User: The target is the Hpt domain-containing protein from Oxynema: MFDFERLEEISGGDLEFQREILEAFLEDSRETLVRVRQSWQSQDAGAIADGAHQIKGSSSNVGASSIQKIALELESQAKQGNLTDTLACIEGLEEQLDGVSLFIRERLSA

The starting nanobody, numbered sequentially rather than by an antibody scheme: QVQLVESGGGLVQVGGSLRLSCVVSGSIFSFYEMGWYRQAPGKRREMVADIITPVVIEYAGSVKGRFTISRDNAKKTSYLQMNNVKPEDTGVYYCRLSNIGDYWGQGTQVTVSS

Predicted starting complex, target first:
């Protein structure tokens, strides 16, 4: 689920800083994903693609490699106007963000 | 503790088929990714196939269209169906489970003979 070399690079080995980065990423990505799900309900492919693009970029920056791959697929499907699997991608992103929350609690908290 | 046990490796003729299985035992979190990696002699371990979600599946370019990864969540089992195998597919095949940590099986040998 993570590129641990990337996490180490951006945090400089500081676990408290790594936690802060991932908490900010989690909060922002969950907020974006709520809007993406709303856009899916209204069949707004452009808004889905925009939200997916945002999550893809921020997940790449923090080394959330699995989230990045799901966001890339969601963006690609939305840009092609193919909404068949976009709900499953949205649900996969929700599940993976819960995994980030679990990672923070299990690995980065005292 | 999490354990991964691969099975189904062995000798297969060029153009033939083989199915690998990987059974996960032990306590795991509710989410996990499953994948297959391989290592040929003198080469680095490389990704063959990875299920990130039911709809986000990756394949190495060299196996796309010939190999299919699948999983049975009820059995905690991953499968790699290898069709139309080539000599380049020879190597040790490793099952990987990824969640908040990384877990690897001990590997199963696949040898493609002409």
């Amino acid at each position: 689920m993570f590129d641990f070399e990337r996490l180490e690079e951006i945090s400089g080995g500081d676990l408290e800083f790594q936690r802060e980065i991932l908490e900010a990423f989690l909060e922002d990505s969950r907020e974006t994903l709520v809007r993406v799900r709303q856009s899916w309900q209204s069949q707004d492919a452009g808004a889905i693609a925009d939200g997916a693009h945002q999550i893809k970029g921020s997940s790449s920056n923090v080394g959330a490699s699995s989230i990045q791959k799901i966001a890339l697929e969601l963006e690609s499907q939305a840009k092609q106007g193919n909404l068949t699997d976009t709900l499953a991608c949205i649900e996969g992103l929700e599940e993976q963000l819960d995994g980030v929350s679990l990672f923070i609690r299990e690995r980065l908290s005292a | 503790q999490v354990q991964l046990v691969e099975s189904g490796g062995g000798l297969v003729q060029v153009g033939g088929s083989l199915r690998l299985s990987c059974v996960v035992s032990g306590s795991i979190f509710s989410f996990y990714e499953m994948g297959w990696y391989r290592q040929a002699p003198g080469k680095r371990r490389e990704m063959v196939a990875d299920i990130i979600t039911p709809v986000v599946i990756e394949y190495a370019g060299s196996v796309k269209g010939r190999f299919t990864i699948s999983r049975d969540n009820a059995k905690k089992t991953s499968y790699l169906q290898m069709n139309n195998v080539k000599p380049e597919d020879t190597g040790v095949y490793y099952c990987r489970l990824s969640n908040i940590g990384d877990y690897w099986g001990q590997g199963t040998q696949v040898t493609v003979s002409s």

All structures and binding outcomes here are computed predictions, not measurements.

What's the verdict on F31G/E33G/V55Y?

Expert: Unfavourable, with much weaker predicted binding. In the starting binder's CDR1, F31 lies against target M1, E95 and G99, and E33 hydrogen-bonds to target S66 and Q96. V55 in CDR2 meets target D85 and A88. The variant has no reliable docked position. Glycines remove side chains and tyrosine adds bulk, so either change could be responsible. The starting design remains the baseline.

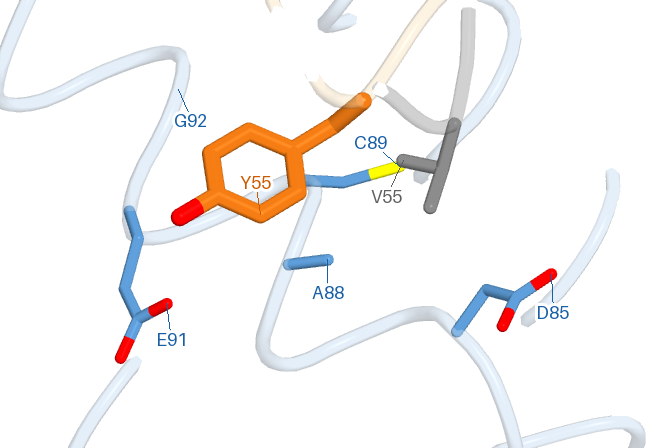
V55Y, laid onto the earlier design's pose, near target D85, A88 and C89, with the old side chain gray, the new one orange and target residues blue. Only one of the repeated predictions is pictured each time, with dashes for its possible hydrogen bonds; a bond that most other predictions lack is treated as absent in the text.

User: Should S98N/N99D/I100L be considered a gain-of-binding variant?

Expert: Yes, the predicted gain is large, and this becomes the baseline. In CDR3, S98 hydrogen-bonds to the backbone of target M1, whereas N98 bonds to the backbones of both M1 and F2, a job that suits an amide. Position 99 stays peripheral, and L100 keeps target F103 while easing off L102 and E106. Elsewhere, binder E33 and D50 replace E58 as salt-bridge partners of target K69, and binder D102 meets target F4. No single substitution can take the credit.

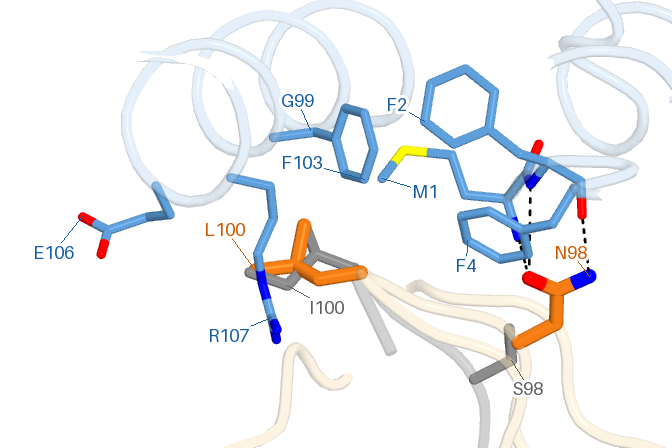
I100L and S98N near target M1, F2 and F103.

User: Statement: F31Y/T53I/V55Q would impair recognition of the target. True?

Expert: Not true; predicted recognition improves, and all three carry forward. Y31 keeps the contact with target E95 and adds G92, though without F31's backbone hydrogen bond to Q96. In CDR2, T53 touches target I70, while the larger, nonpolar I53 reaches C89, plausibly a better hydrophobic match. Q55 meets target D85 and A88 just as valine does.

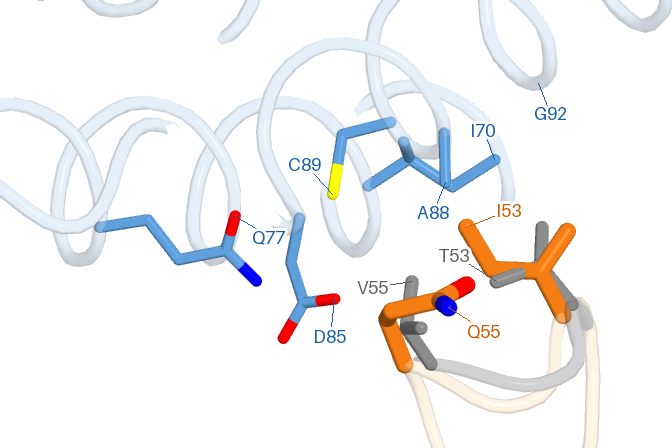
V55Q and T53I near target I70, D85, A88 and C89.

User: Would Q55L/L100N/G101D be preferred over the baseline for engaging the target?

Expert: No, the baseline is predicted to bind far better, and the variant's placement is uncertain. In the baseline, Q55 meets target D85 and A88, L100 rests on target L102 and F103, and G101 in CDR3 grazes target F4. Putting polar groups beside those hydrophobic residues may be costly, though Q55L could also contribute.

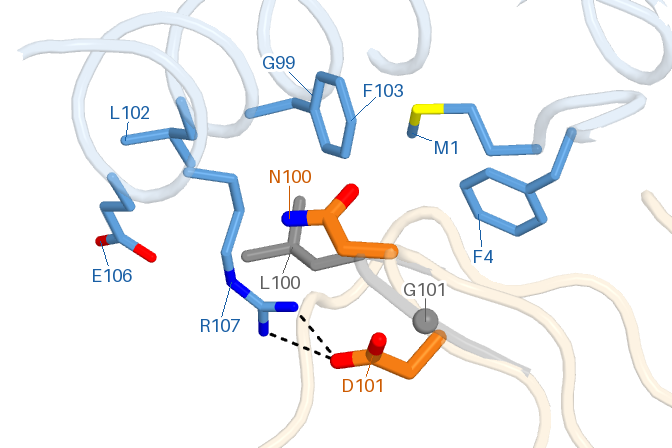
L100N and G101D near target F4, L102 and F103.

User: What's the verdict on Y32W/E33T/D102Q?

Expert: Unfavourable: modelled binding drops sharply. W32, like Y32, only skims the target around Q96. T33 keeps the hydrogen bond to target S66 but cannot form a salt bridge with K69. Binder D50 also loses its bridge to that lysine, while E58 gains one. In CDR3, Q102 gives up the contact with target F4. The disturbed charge pairing is one possible cause.

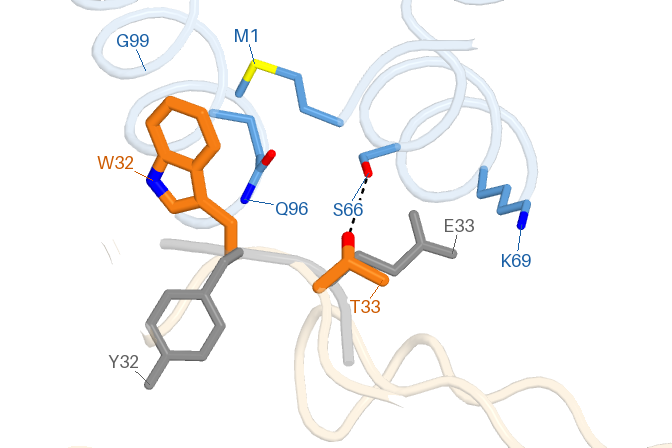
E33T and Y32W near target S66, K69 and Q96.

User: Should E33W/I52V/E58R be considered a gain-of-binding variant?

Expert: No, it is expected to lose much of its binding, and no dependable arrangement emerges. Tryptophan removes the acid that pairs with target K69. Valine shortens CDR2's I52, which covers target S66, K69 and I70. Arginine brings a positive charge where E58 brushes K69. All three could plausibly unsettle the same patch.

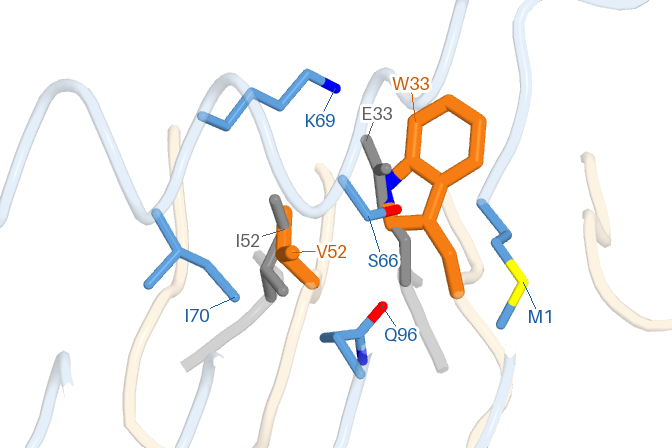
I52V and E33W near target S66, K69 and I70.

User: Statement: I53T would impair recognition of the target. True?

Expert: True, predicted recognition is greatly impaired. Restoring threonine trades the contact with target C89 for one with I70, and a new salt bridge from binder E58 to target K69 doesn't compensate. This isolated change shows that I53 matters, probably because its larger nonpolar side chain fills the space beside C89.

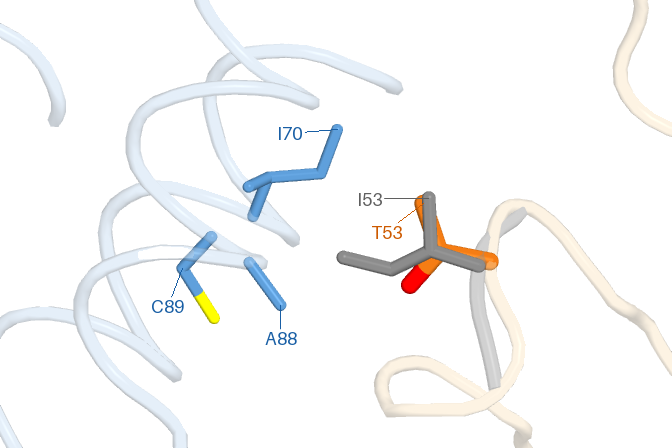
I53T near target I70, A88 and C89.

User: Would E33Y/L100W/G101I be preferred over the baseline?

Expert: No, the predictions strongly favour the baseline and leave this variant's position unresolved. Tyrosine removes the charge E33 offers target K69. Tryptophan and isoleucine enlarge CDR3 where L100 meets target L102 and F103 and G101 passes target F4. Lost charge pairing, crowding or both may be responsible.

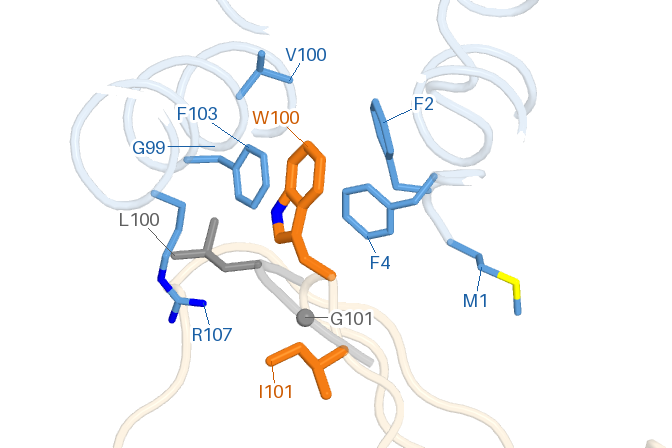
L100W and G101I near target F4, F103 and R107.

User: What's the verdict on D50Q?

Expert: Unfavourable, with weaker predicted binding, so D50 stays. This CDR2 aspartate forms a salt bridge with target K69, whereas neutral glutamine makes only glancing contact. With nothing else substituted, the result suggests that the negative charge is useful here.

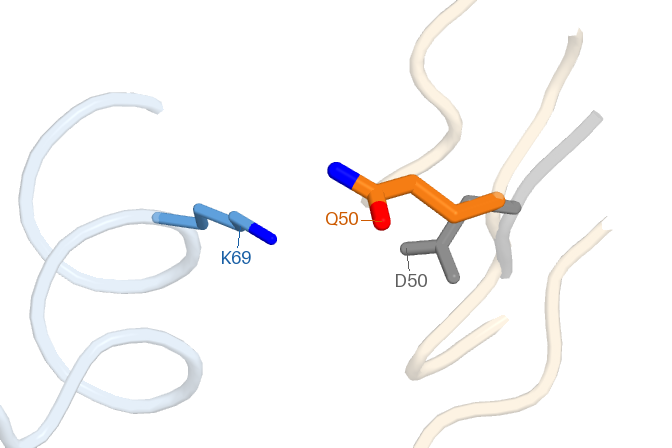
D50Q beside target K69.

User: Should Y31G/I53K/Y103W be considered a gain-of-binding variant?

Expert: No, it shows a large computed loss. G31 makes a backbone hydrogen bond to target Q96 but has no ring to lay against G92 and E95. K53 shifts from target C89 to G92, and W103 in CDR3 loses tyrosine's faint contact with target R107. Binder S30 gains a hydrogen bond to target E95, while F29 leaves target L102. Losing isoleucine at 53 probably contributes, given I53T.

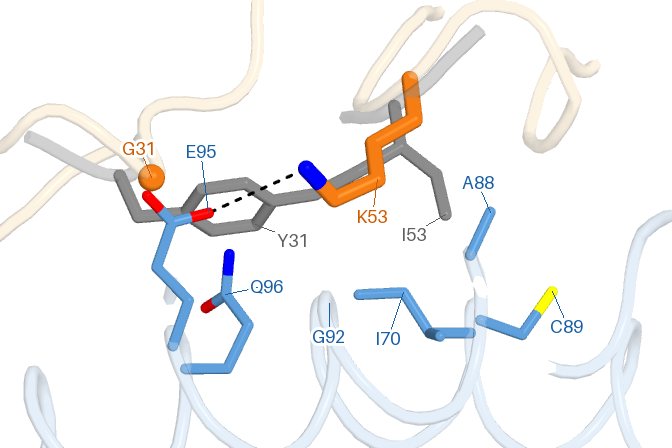
Y31G and I53K near target C89, G92, E95 and Q96.

User: Statement: Y32P would impair recognition of the target. True?

Expert: Not true; recognition is predicted to improve, and P32 joins the baseline. Y32 only grazes target Q96, and proline makes no consistent contact, so direct interactions don't explain the gain. Nearby, binder S30 gains a hydrogen bond to target E95 and F29 leaves target L102. Proline's restricted backbone may favour a better-fitting CDR1 shape.

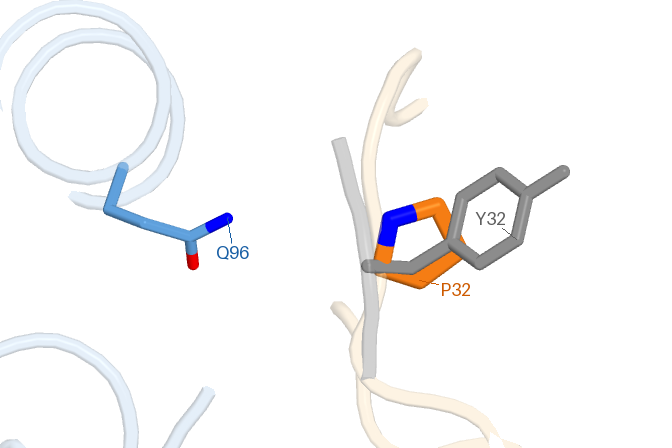
Y32P near target Q96.

User: Would S30K/Y31N/L100E be preferred over this baseline?

Expert: No, the baseline binds better in the predictions. K30 replaces a hydrogen bond to target E95 with a salt bridge, and N31 keeps tyrosine's contacts while adding a hydrogen bond to E95. However, L100 now lies against target L102, F103 and E106, with a backbone hydrogen bond to R107, and E100 only rests against F103 and R107. Binder F29 also moves from target E95 and Q96 to F103. The new polar bonds may not repay the lost packing.

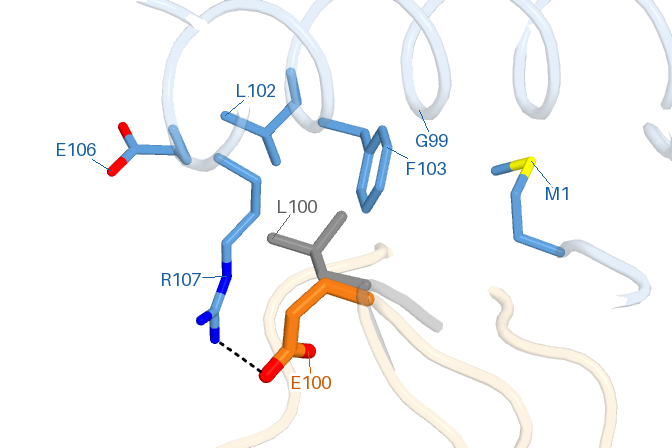
L100E near target L102, F103, E106 and R107.

User: What's the verdict on F29N/S30T/I52F?

Expert: Unfavourable, with far weaker binding expected. In CDR1, F29 spans target M1, E95, Q96 and G99, while the smaller N29 just brushes M1 and L102. T30 loses the hydrogen bond to target E95, and binder I28 leaves target L102 and E106. F52 keeps isoleucine's partners, but binder E33 turns from target K69 to the M1 backbone as E58 takes up the lysine. Reduced CDR1 packing is a likely contributor.

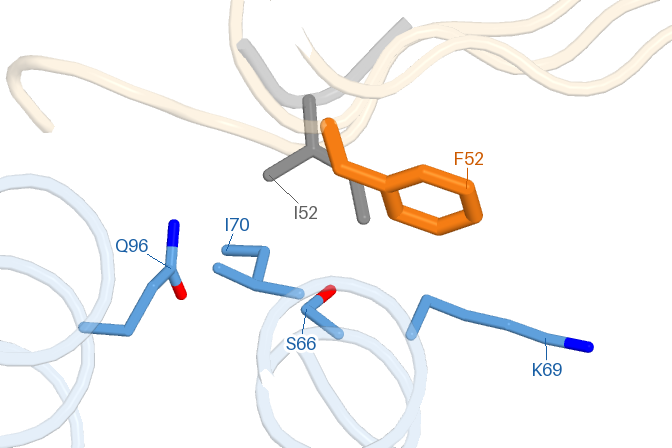
I52F near target S66, K69 and I70.

User: Should F29E/D99T/D102L be considered a gain-of-binding variant?

Expert: No, it loses predicted binding. E29 gives up the ring's contacts and sits near target E106, where like charges may repel. Binder I28 and S30 lose their contacts too. In CDR3, T99 stays peripheral and L102 still meets target F4, so suspicion falls mainly on F29E.

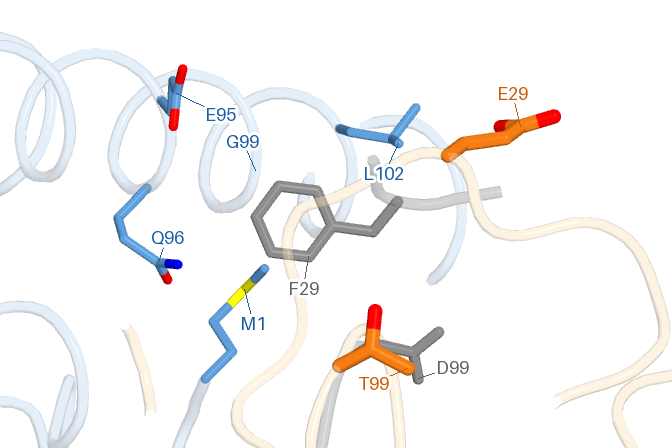
F29E and D99T near target M1, E95, Q96 and G99.

User: Statement: F29T/V56S/D99F would impair recognition of the target. True?

Expert: True, modelled recognition is severely impaired. T29 only skims target G99 and L102, and binder I28 again disengages. In CDR2, V56 fits against target K69, I70 and E73, whereas serine hardly reaches K69 and I70. F99 gains contact with target M1, apparently too little to offset shrinking the other hydrophobic side chains.

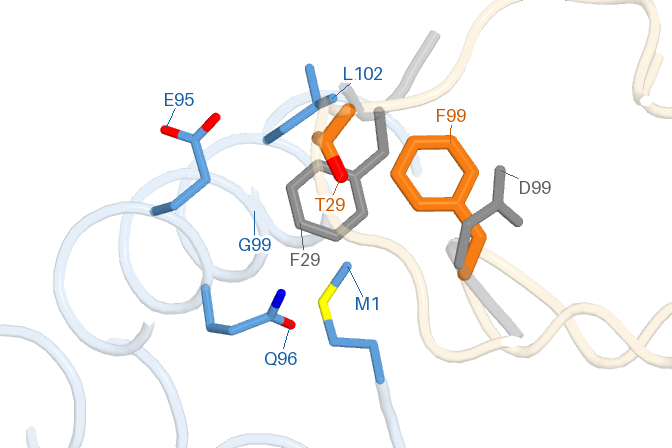
F29T and D99F near target M1, G99 and L102.

User: Would F29Y/I52L/I53S be preferred over the baseline?

Expert: No, the baseline is predicted to bind much better. Y29 moves from phenylalanine's site to target L102, and binder I28 and S30 lose their contacts. L52 keeps target K69 and I70, drops S66 and gains a backbone hydrogen bond to Q96. S53 exchanges target I70 and C89 for G92. Binder E33 bonds to the target's M1 backbone, and binder R96 approaches the like-charged target K69. The small, polar residue at 53 probably hurts, but so may the others.

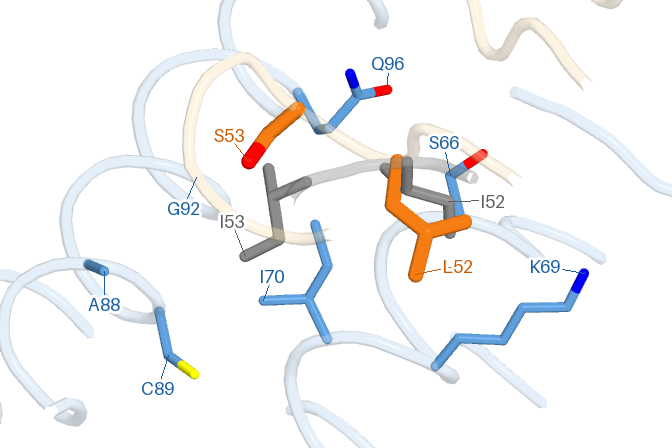
I52L and I53S near target K69, I70, C89 and G92.

User: What's the verdict on Q55V/L100E/D102F?

Expert: Unfavourable, with a large predicted loss. V55 meets target D85 as glutamine does. E100 forms a salt bridge with target R107 and keeps F103, but loses L102 and E106, while binder F102 drops the contact with target F4. Binder F29 slides from target E95 to L102, F103 and E106 as I28 disengages. Again, a new salt bridge doesn't appear to make up for disrupted packing.

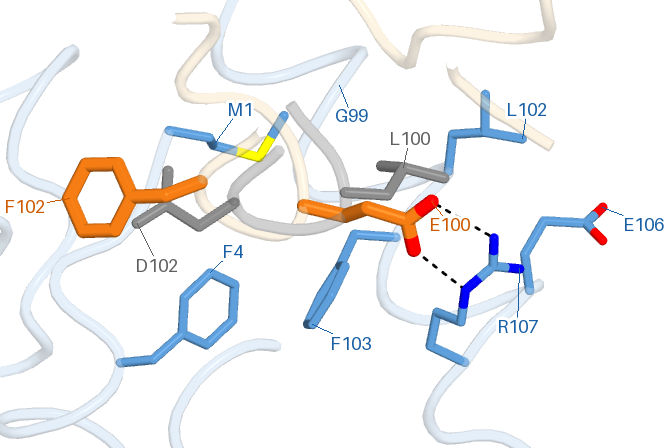
L100E and D102F near target F4, F103 and R107.

User: Which design is best overall?

Expert: The baseline carrying F31Y/Y32P/T53I/V55Q/S98N/N99D/I100L, which has a confidently modelled interface and is predicted to bind far better than the start.

Its sequence: QVQLVESGGGLVQVGGSLRLSCVVSGSIFSYPEMGWYRQAPGKRREMVADIIIPQVIEYAGSVKGRFTISRDNAKKTSYLQMNNVKPEDTGVYYCRLNDLGDYWGQGTQVTVSS

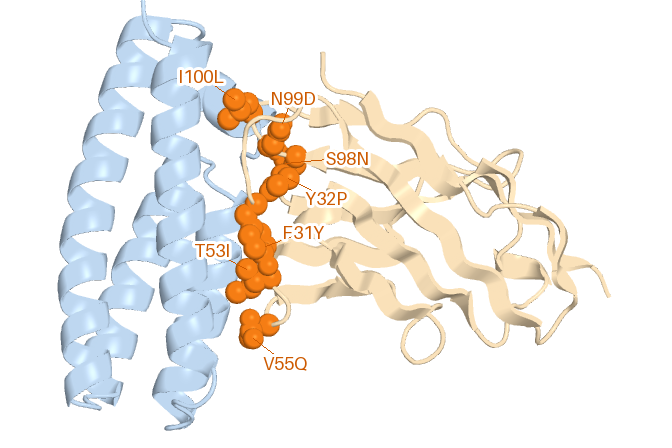
The whole final complex, with the target pale blue, the binder pale orange and side chains that differ from the start as orange spheres.

User: What does this target want from a binder?

Expert: The predictions favour hydrophobic contact with its helices, supported by well-placed polar groups. Single substitutions give the clearest evidence: isoleucine at binder position 53 against target I70 and C89, an acid at 50 facing target K69, and proline at 32, probably for loop shape.

Combined substitutions make the rest less certain. The favoured binder has E33 pairing with target S66 and K69, and nonpolar I52 and V56 around target I70. In CDR1, F29 and Y31 lay rings near target E95, S30 hydrogen-bonds to it, and I28 meets target L102 and E106. In CDR3, N98 bonds to the backbone of target M1 and F2, L100 covers target L102 and F103, and D102 meets target F4.

The predictions argue against removing the acids at binder positions 33 and 50, putting small or polar residues at 29, 53 or 56, making position 100 polar or much bulkier, and sacrificing close packing for an extra salt bridge.